# Fitting an antibody to a basic patch on a Coriobacteriaceae transcriptional regulator

Arginine and lysine pose a double problem for a binder: their tips need polar partners, while their long stems offer hydrophobic surface. The target here, a transcriptional regulator from Coriobacteriaceae, presents several such residues beside exposed backbone and a nonpolar patch. The effects described come from predicted structures, not measurements, and real binding may differ.

Target sequence: MPIVMRLDRVMADRKMSSLELAEKVGISPVNISRIKTGRLKGIRFSTLTAMCEALHCKPGDIIDYMSDDEYAEAFGAASGAEHDSGSSGRA

Starting antibody Fv: VH: EVQLVESGGGLVQPGGSLKLSCAASGFTFKDAEVHWVRQASGKGLEWVGRIFLYDNDYATAYAASMRGRLTISRDDSKNTAFLQMNSLKSDDTAMYYCVIEVDDGVYQWGQGTLVTVSS VL: DIVMTQSPLSLSVTPGEPASISCRSSQSLLNQYGYNLLEWYLQKPGQSPQPLIYLASNRASGVPDRFSGSGSGTDFTLKIIRVEAEDAGTYYCMQDLPEPYTFGQGTRLEIK

A model of the two together, with the target as the first chain:
């Protein structure tokens, strides 16, 4: 959960479409969508390697870590958890 | 057209075993996560487990209530998923659904197969 | 496990009138990407569940625009602007953020 994929940002910087990346990496466009929405359940190192080669980037450009404090800063107002004591929700 | 057809349900005695199948067509089965969900008569829905894709080493997970009694598998060459159920109890009586994520957040359900555990 | 609570559990609506169903989760369903992992299903009598809404607010393919989903975090709503006879059945919300995936207890919609 704290690990996030910044794939959307890297693809935008490289002007890479989802279809083009899917073809270069050898995974389905649906799985690219899952990465972008955070529904991806895991990734092989071989897939990460192929992404880095296609996007001309380093693994650290794609894989990031979001702390609980960073999450709260980014989404605290939108989460709905702020006004419900039962949802104080540290993972 | 997406089609999911479960089979293998029936009447079984407590302690018995049963293997359910889910035959799929109309989409790229090998790219889809497969879940199993059950519904006892007149009751709500309960997730029982899932199997991931080849790219995730076909990793499985199971609900705590079913742990140790289920094995989920798939054969991508036959577009078929399986649910092996062992040590069945009367409270496992339910309609069992194959549930497949065919797009991001979009799940299709089969019509179900009934498992009745009764002496 | 995340507990999903629906209200009301039963609803009787005159054709052409609106309906509103609430779903509350015991934990936020808003992930690190800003998506709410909350889906709605309709189970018509004698049928399996069919998708209505995904990611809290998007209509599944073939779902009429009288259905809409809204909400974020822990509070979500399904609305039907003008109920039709074919809308009868049981509505479920489901979260698929962490495993085990969990469902609301269901809301039975009857048409008067």
């Amino acid at each position: 959960m704290p690990i996030v994929m910044r794939l959307d940002r890297v693809m935008a910087d490289r002007k890479m479409s989802s279809l083009e990346l899917a073809e270069k990496v050898g995974i389905s466009p649906v799985n690219i969508s899952r990465i972008k929405t955070g529904r991806l359940k895991g990734i092989r190192f071989s897939t990460l390697t192929a992404m880095c080669e296609a996007l001309h980037c380093k693994p650290g450009d794609i894989i990031d870590y979001m702390s609980d404090d960073e999450y709260a800063e980014a989404f605290g107002a939108a989460s709905g958890a702020e006004h419900d004591s039962g949802s104080s929700g540290r993972a | 057209e997406v089609q999911l057809v479960e089979s293998g349900g029936g009447l079984v005695q407590p302690g018995g075993s049963l293997k359910l199948s889910c035959a799929a067509s109309g989409f790229t089965f090998k790219d889809a996560e497969v879940h199993w969900v059950r519904q006892a008569s007149g009751k709500g829905l309960e997730w029982v487990g899932r199997i991931f894709l080849y790219d995730n080493d076909y990793a499985t997970a199971y609900a705590a209530s079913m742990r140790g009694r289920l094995t989920i598998s798939r054969d991508d060459s036959k577009n078929t998923a399986f649910l092996q159920m062992n040590s069945l109890k009367s409270d496992d009586t339910a309609m069992y659904y194959c549930v497949i994520e065919v797009d991001d957040g979009v799940y299709q359900w089969g019509q179900g197969t009934l498992v009745t555990v009764s002496s | 496990d995340i507990v999903m609570t629906q209200s009301p559990l039963s609803l009787s609506v005159t054709p052409g009138e609106p309906a509103s169903i609430s779903c509350r989760s015991s934990q936020s369903l808003l992930n690190q990407y800003g998506y709410n992992l909350l889906e709605w299903y309709l189970q018509k009598p004698g049928q399996s569940p069919q998708p209505l809404i995904y990611l809290a607010s998007n209509r599944a393919s073939g779902v009429p625009d009288r259905f809409s989903g809204s909400g974020s975090g822990t509070d979500f709503t399904l609305k039907i602007i003008r109920v039709e006879a074919e809308d009868a059945g049981t509505y479920y919300c489901m979260q698929d953020l962490p495993e085990p995936y969990t469902f609301g207890q269901g809301t039975r919609l009857e048409i008067k």

Numbering runs sequentially along each chain. Each step was made on, and compared with, the best design so far, called the template.

## The light chain around target Thr37

Step 1 was light Tyr35Leu, in CDR-L1, where the tyrosine lay against target Thr37. The model suggested that this mutation hindered recognition of the target. Leucine still met Thr37, and heavy Glu33 gained a salt bridge to target Arg34, so the contacts did not explain the decline.

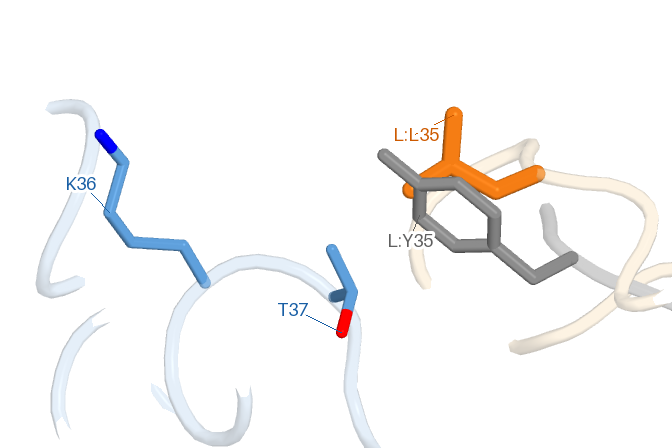
Light Tyr35Leu beside target Lys36 and Thr37, with the old side chain gray, the new one orange and target residues blue. In every panel, a dashed line is a polar contact in that particular model; a bond that most other predictions lack is treated as absent in the text.

Step 2 was light Asn31Leu/Tyr35Ser. Asn31 had hydrogen-bonded to the backbone of target Thr37, the residue Tyr35 rested on. Predicted affinity fell sharply, and no reliable pose emerged. A leucine side chain cannot hydrogen-bond, which may have mattered, though the two mutations were not separated.

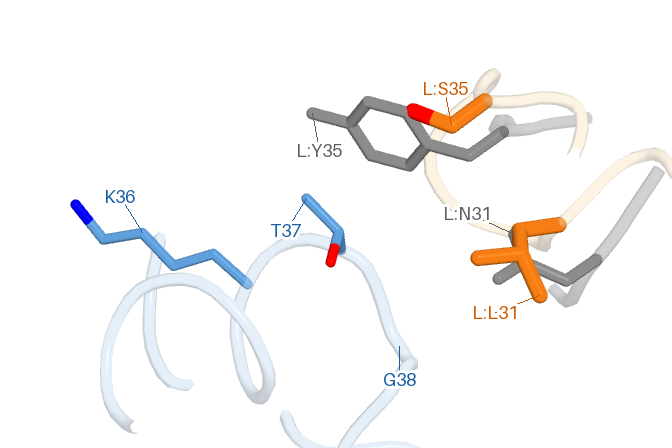
Light Asn31Leu/Tyr35Ser, laid onto the template's pose, near target Lys36, Thr37 and Gly38.

Step 3, light Asn31Asp/Leu97Met, changed the same backbone partner along with a CDR-L3 leucine that had no consistent target contact. With these in place, the binder was predicted to fall far short of the template. Its placement was again uncertain. Aspartate has asparagine's shape but lacks its hydrogen-bond donor, so it would plausibly suit a backbone carbonyl poorly.

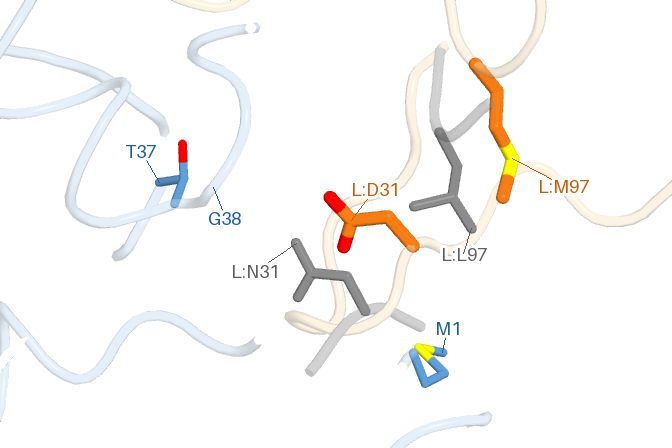
Light Asn31Asp/Leu97Met with target Met1, Thr37 and Gly38.

Step 4 was light Tyr35Met/Leu37Ile, at CDR-L1 residues that lay against target Thr37 and Arg39, respectively. The variant was dropped, as it was expected to bind worse. Methionine kept the Thr37 contact, but isoleucine only grazed Arg39. Branching nearer the backbone may have left the arginine less supported, and methionine, like leucine earlier, offered Thr37 no good polar partner.

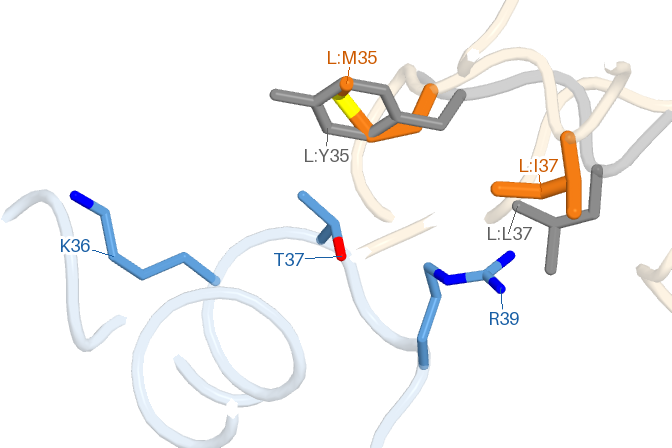
Light Tyr35Met/Leu37Ile with target Lys36, Thr37 and Arg39.

Step 5 was light Asn31Leu/Tyr33Ile. Asn31 bonded to the target's Thr37 backbone, while Tyr33 covered target Val4, Thr37 and Gly38 and bonded to the Met5 backbone. Computed binding strength was far below the template's, with no dependable pose. Neither new side chain could form those bonds. Every variant lacking Asn31 had now lost its pose, which implicated that residue, although each carried a second mutation.

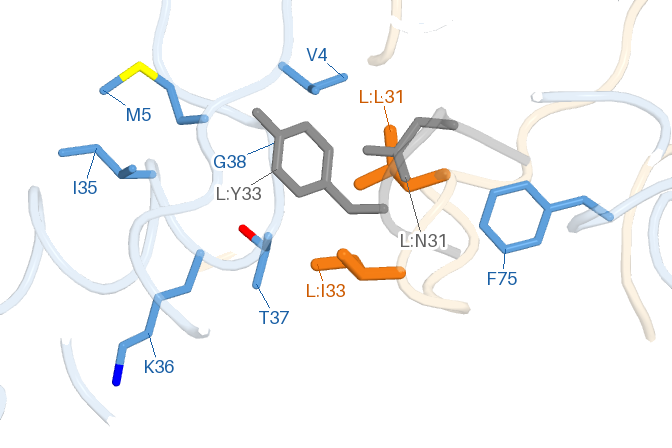
Light Asn31Leu/Tyr33Ile, laid onto the template's pose, near target Val4, Met5, Thr37 and Gly38.

Step 6, light Tyr33Gln/Tyr35Ser, replaced the tyrosine reaching target Met5 and the one resting on target Thr37. The model suggested that the pair enhanced recognition, and it became the template. Gln33 kept the Met5 backbone bond and added one to target Ile35. Ser35 bonded to the Thr37 backbone, and light Asn31 reached the backbone of target Gly38. Compact polar side chains apparently suited this exposed main chain, though neither mutation could be credited alone. Serine's presence here also cast further suspicion on Asn31Leu in step 2.

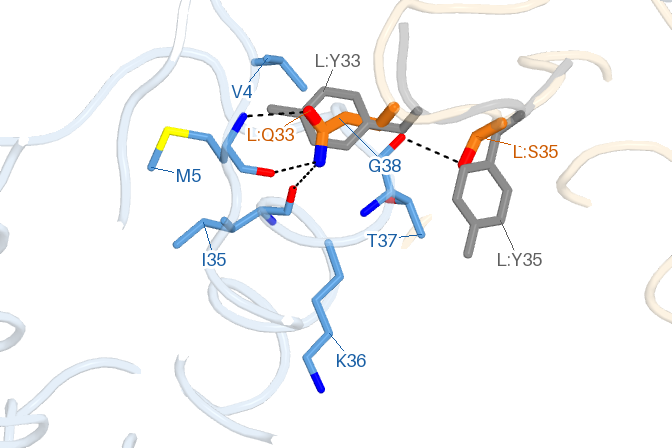
Light Tyr33Gln/Tyr35Ser with target Val4, Met5, Ile35, Thr37 and Gly38.

## Heavy CDR-H2 and the flanks of light CDR-L1

Step 7 was heavy Asp55Gly with light Leu30Phe. Asp55, in CDR-H2, formed a salt bridge with target Arg44; Leu30, in CDR-L1, touched target Phe75 and Ala78 and bonded through its backbone to Tyr71. Predicted affinity weakened greatly. Gly55 made only a backbone bond to Arg44, Phe30 traded Ala78 for Ser79, and heavy Tyr107 lost its bond to target Arg39. The missing charge pair was a likely cause, though phenylalanine's bulk could have contributed.

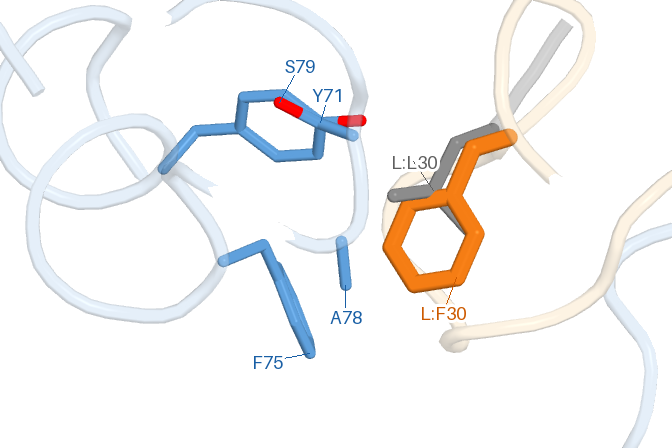
Light Leu30Phe with target Tyr71, Phe75, Ala78 and Ser79.

Step 8 combined heavy Phe52Tyr, at a CDR-H2 ring lying against target Lys41, with light Leu37Tyr, beside target Arg39. The modelled binder badly underperformed the template. Tyr37 still met Arg39, but the pose shifted, Tyr52 left Lys41, and the salt bridge from heavy Asp55 to target Arg44 broke. Added bulk may have displaced the antibody.

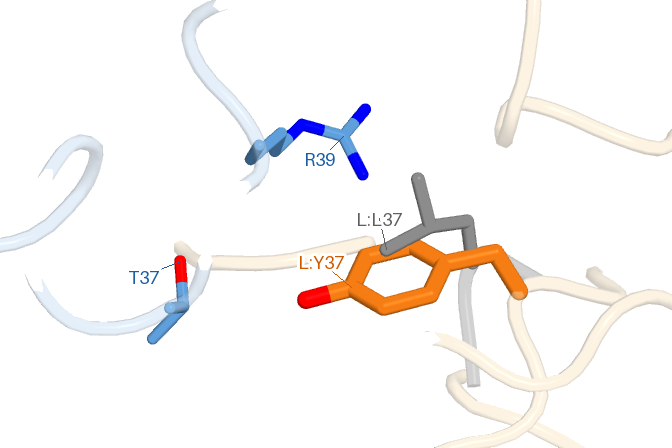
Light Leu37Tyr with target Thr37 and Arg39.

Step 9 changed the ring against target Lys41 alone, with heavy Phe52Leu. The variant showed no predicted gain or loss, so the template stayed. Leucine maintained the contact, suggesting that the lysine needed a hydrophobic neighbour but not necessarily an aromatic one.

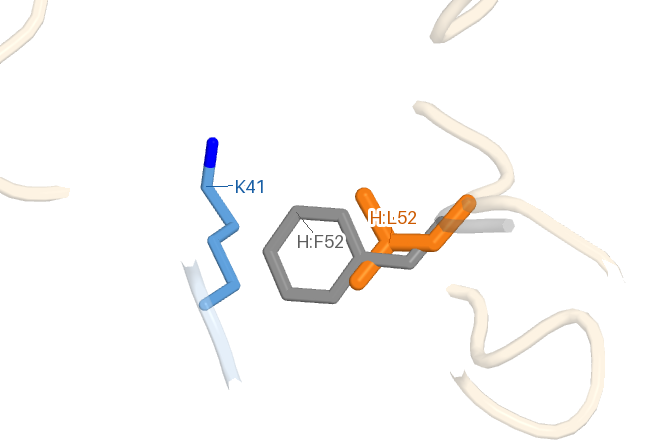
Heavy Phe52Leu beside target Lys41.

Step 10, heavy Asp55Tyr, replaced the acid paired with target Arg44. Predicted binding strength was lower than the template's. Tyrosine lay against target Ile43 and Arg44 and hydrogen-bonded to Arg44 and Thr47, while light Asn31 lost its bond to target Gly38. As with glycine, neutral contacts seemed not to make up for the salt bridge.

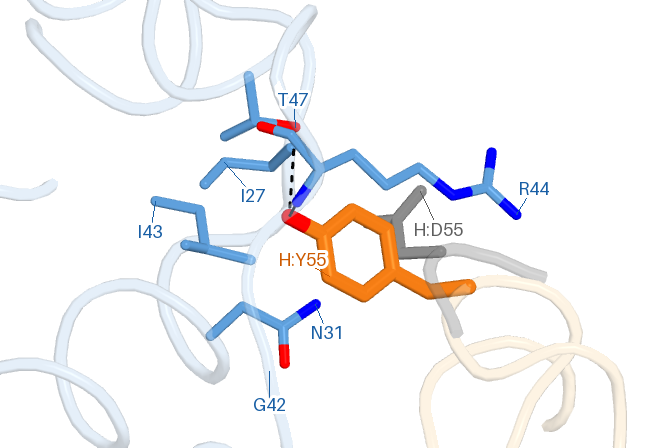
Heavy Asp55Tyr with target Ile43, Arg44 and Thr47.

Step 11 was heavy Asn56Met with light Ser28Ala. The CDR-H2 asparagine only brushed target Lys41 and Gly42, and the CDR-L1 serine only brushed target Tyr71 and Ser79. The model suggested that the pair hindered recognition. Met56 settled against target Leu40 and Lys41, and Ala28 against Ser79, but heavy Glu33 lost its salt bridge to Lys41. Again, new packing may not have repaid a lost charge pair.

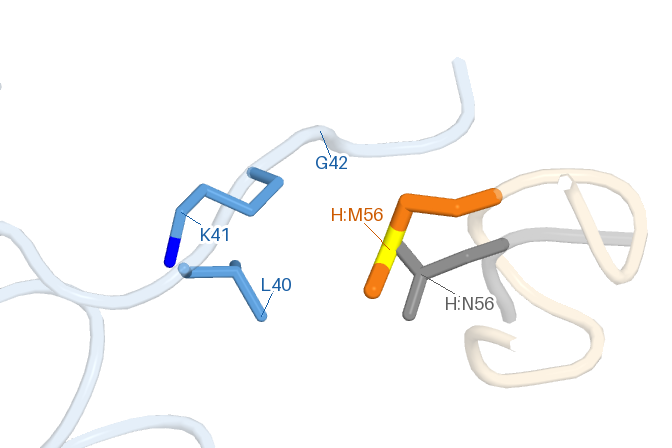
Heavy Asn56Met with target Leu40, Lys41 and Gly42.

## The patch at the target's N-terminus

Step 12 was light Gln32Tyr, where the CDR-L1 glutamine touched target Pro2, Met66 and Tyr71. Predicted affinity improved, and the mutation joined the template. Tyrosine kept those neighbours, added target Met1 and hydrogen-bonded to target Asp68, although light Gln33 lost its bond to Ile35. A broad ring with a polar tip probably suited a nonpolar patch edged by an acid.

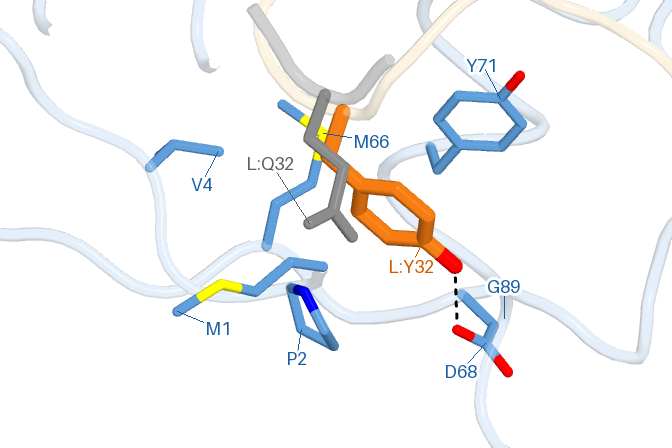
Light Gln32Tyr with target Met1, Pro2, Met66, Asp68 and Tyr71.

## Target Arg39 and its surroundings

Step 13 was heavy Asp104Ser/Gly105Ser, in CDR-H3. Asp104 lay against target Arg34, bonded to Ser33 and Thr37, and formed a salt bridge with Arg39, which Gly105 scarcely reached. With both serines in place, the binder was predicted to outperform the template, and it took over that role. Ser104 kept the Thr37 bond, and Ser105 bonded to Arg39. Heavy Glu33 now paired with Arg39, and heavy Asp103 bonded to target Ser33. Since heavy Glu101 and light Asp96 also served this arginine, Asp104's charge may have been dispensable in a crowded acidic cluster.

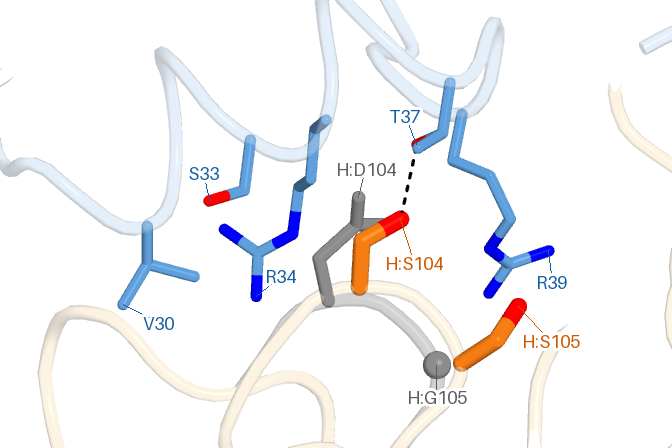
Heavy Asp104Ser/Gly105Ser with target Ser33, Arg34, Thr37 and Arg39.

Step 14 was light Gln33Tyr/Tyr101Phe. Gln33 bonded to the target's Met5 backbone and touched Thr37 and Gly38, while Tyr101, in CDR-L3, bonded to target Arg39. The variant was discarded, with much worse predicted binding. The restored Tyr33 kept the Met5 bond, but Phe101 hardly reached Arg39, and both light Asp96's packing against Arg39 and heavy Glu33's bridge to Lys41 disappeared. Removing the hydroxyl plausibly loosened the arginine's surroundings, though the reversal at light position 33 may have shared the blame.

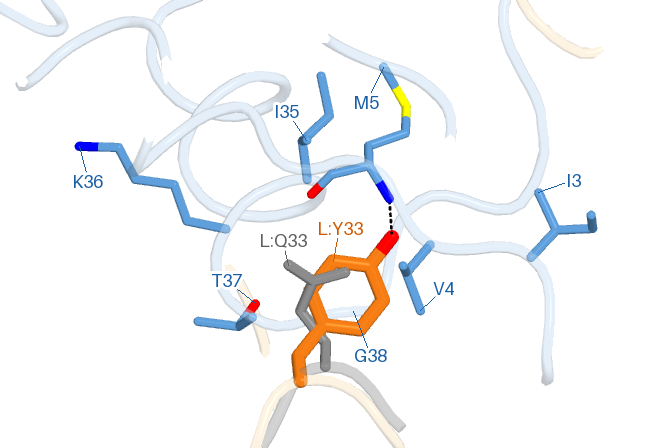
Light Gln33Tyr with target Val4, Met5, Thr37 and Gly38.

Step 15 paired heavy Phe52Tyr, against target Lys41, with light Asp96Ser, at a CDR-L3 acid that formed a salt bridge and a backbone bond with target Arg39. Computed binding strength was about level with the template's, which was retained. Tyr52 stayed on Lys41 and Ser96 hydrogen-bonded to Arg39, while heavy Glu33 lost its bridges to both. Evidently not every charge pair was essential. The tolerance of Tyr52 here also pointed to light Leu37Tyr as the likelier problem in step 8.

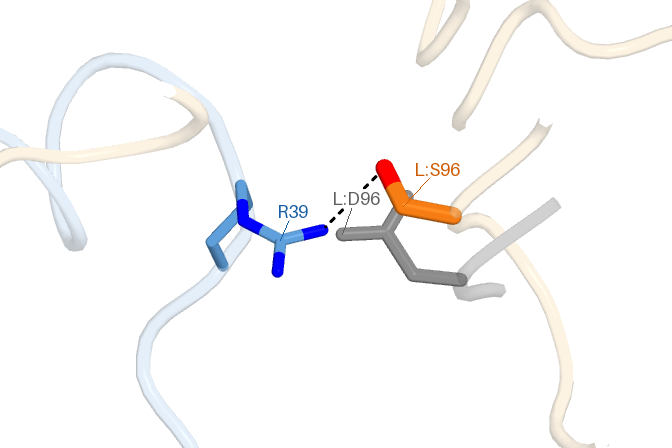
Light Asp96Ser beside target Arg39.

## The rim of the site

Step 16 was heavy Leu53Val, at a CDR-H2 leucine that only skimmed target Asn31 and Arg34. The model suggested that recognition was essentially unaffected, and the template stood. Valine made no lasting contact, so the leucine had probably contributed little.

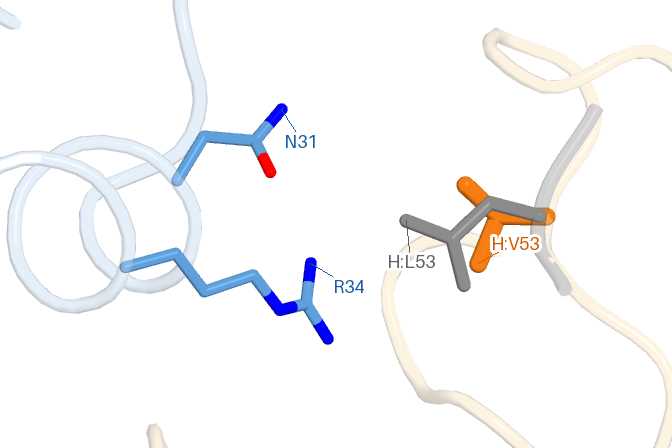
Heavy Leu53Val near target Asn31 and Arg34.

Step 17 was light Gln27Arg/Gly34Phe, in CDR-L1. Gln27 had no regular target contact, and Gly34 lay just within reach of target Phe75. Predicted affinity dropped steeply. Arg27 found no partner, and although Phe34 met Phe75, the pose shifted. Light Leu30 lost its bond to target Tyr71, and light Tyr32 left Met1. A ring in place of glycine may have strained the loop or wedged it away.

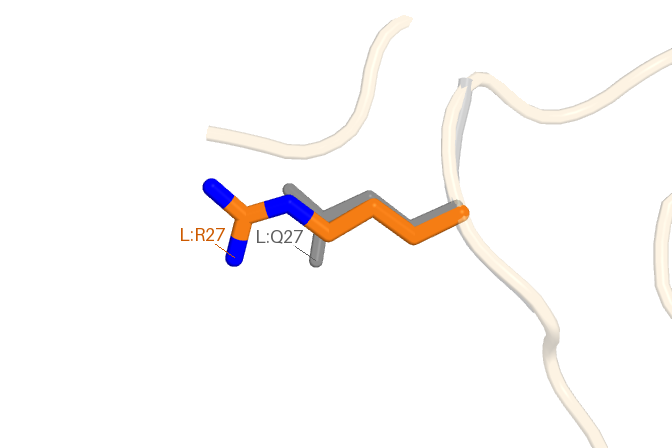
Light Gln27Arg, with the template laid onto the new pose and no target residue close enough to draw.

## What this target wants from a binder

The best design was that of step 13, carrying light Gln32Tyr/Tyr33Gln/Tyr35Ser and heavy Asp104Ser/Gly105Ser. It was predicted to bind far better than the starting antibody, with a confidently modelled interface.

Final sequence: VH: EVQLVESGGGLVQPGGSLKLSCAASGFTFKDAEVHWVRQASGKGLEWVGRIFLYDNDYATAYAASMRGRLTISRDDSKNTAFLQMNSLKSDDTAMYYCVIEVDSSVYQWGQGTLVTVSS VL: DIVMTQSPLSLSVTPGEPASISCRSSQSLLNYQGSNLLEWYLQKPGQSPQPLIYLASNRASGVPDRFSGSGSGTDFTLKIIRVEAEDAGTYYCMQDLPEPYTFGQGTRLEIK

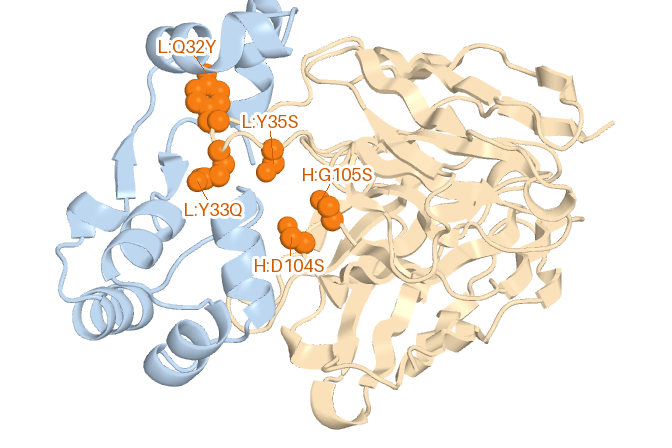
The final complex, with the target pale blue, the binder pale orange and side chains changed from the start as orange spheres.

Along the target's exposed backbone at Met5 and Thr37, the predictions favored compact hydrogen-bonding side chains: light Asn31 retained, with Gln33 and Ser35 introduced together. The nonpolar patch around target Pro2, Met66 and Tyr71 favored tyrosine at light position 32, its hydroxyl reaching target Asp68.

Target Arg39 was best served by a mixture: acids at heavy Glu33 and Glu101, hydroxyls at heavy Ser105, heavy Tyr107 and light Tyr101, and light Leu37 alongside. Heavy position 104 did well as serine beside Ser105, and light position 96 accepted either aspartate or serine. Target Arg44 favored an acid at heavy position 55, whereas Lys41 tolerated phenylalanine, leucine or tyrosine at heavy position 52.

The predictions argued against replacing light Asn31 or heavy Asp55, and against leucine or methionine at light position 35. They also cautioned against new rings at light positions 30, 34 and 37 and against removing the hydroxyl of light Tyr101, although these were seen only in paired mutations. Extra packing was seldom favored when it came at the cost of an existing polar anchor.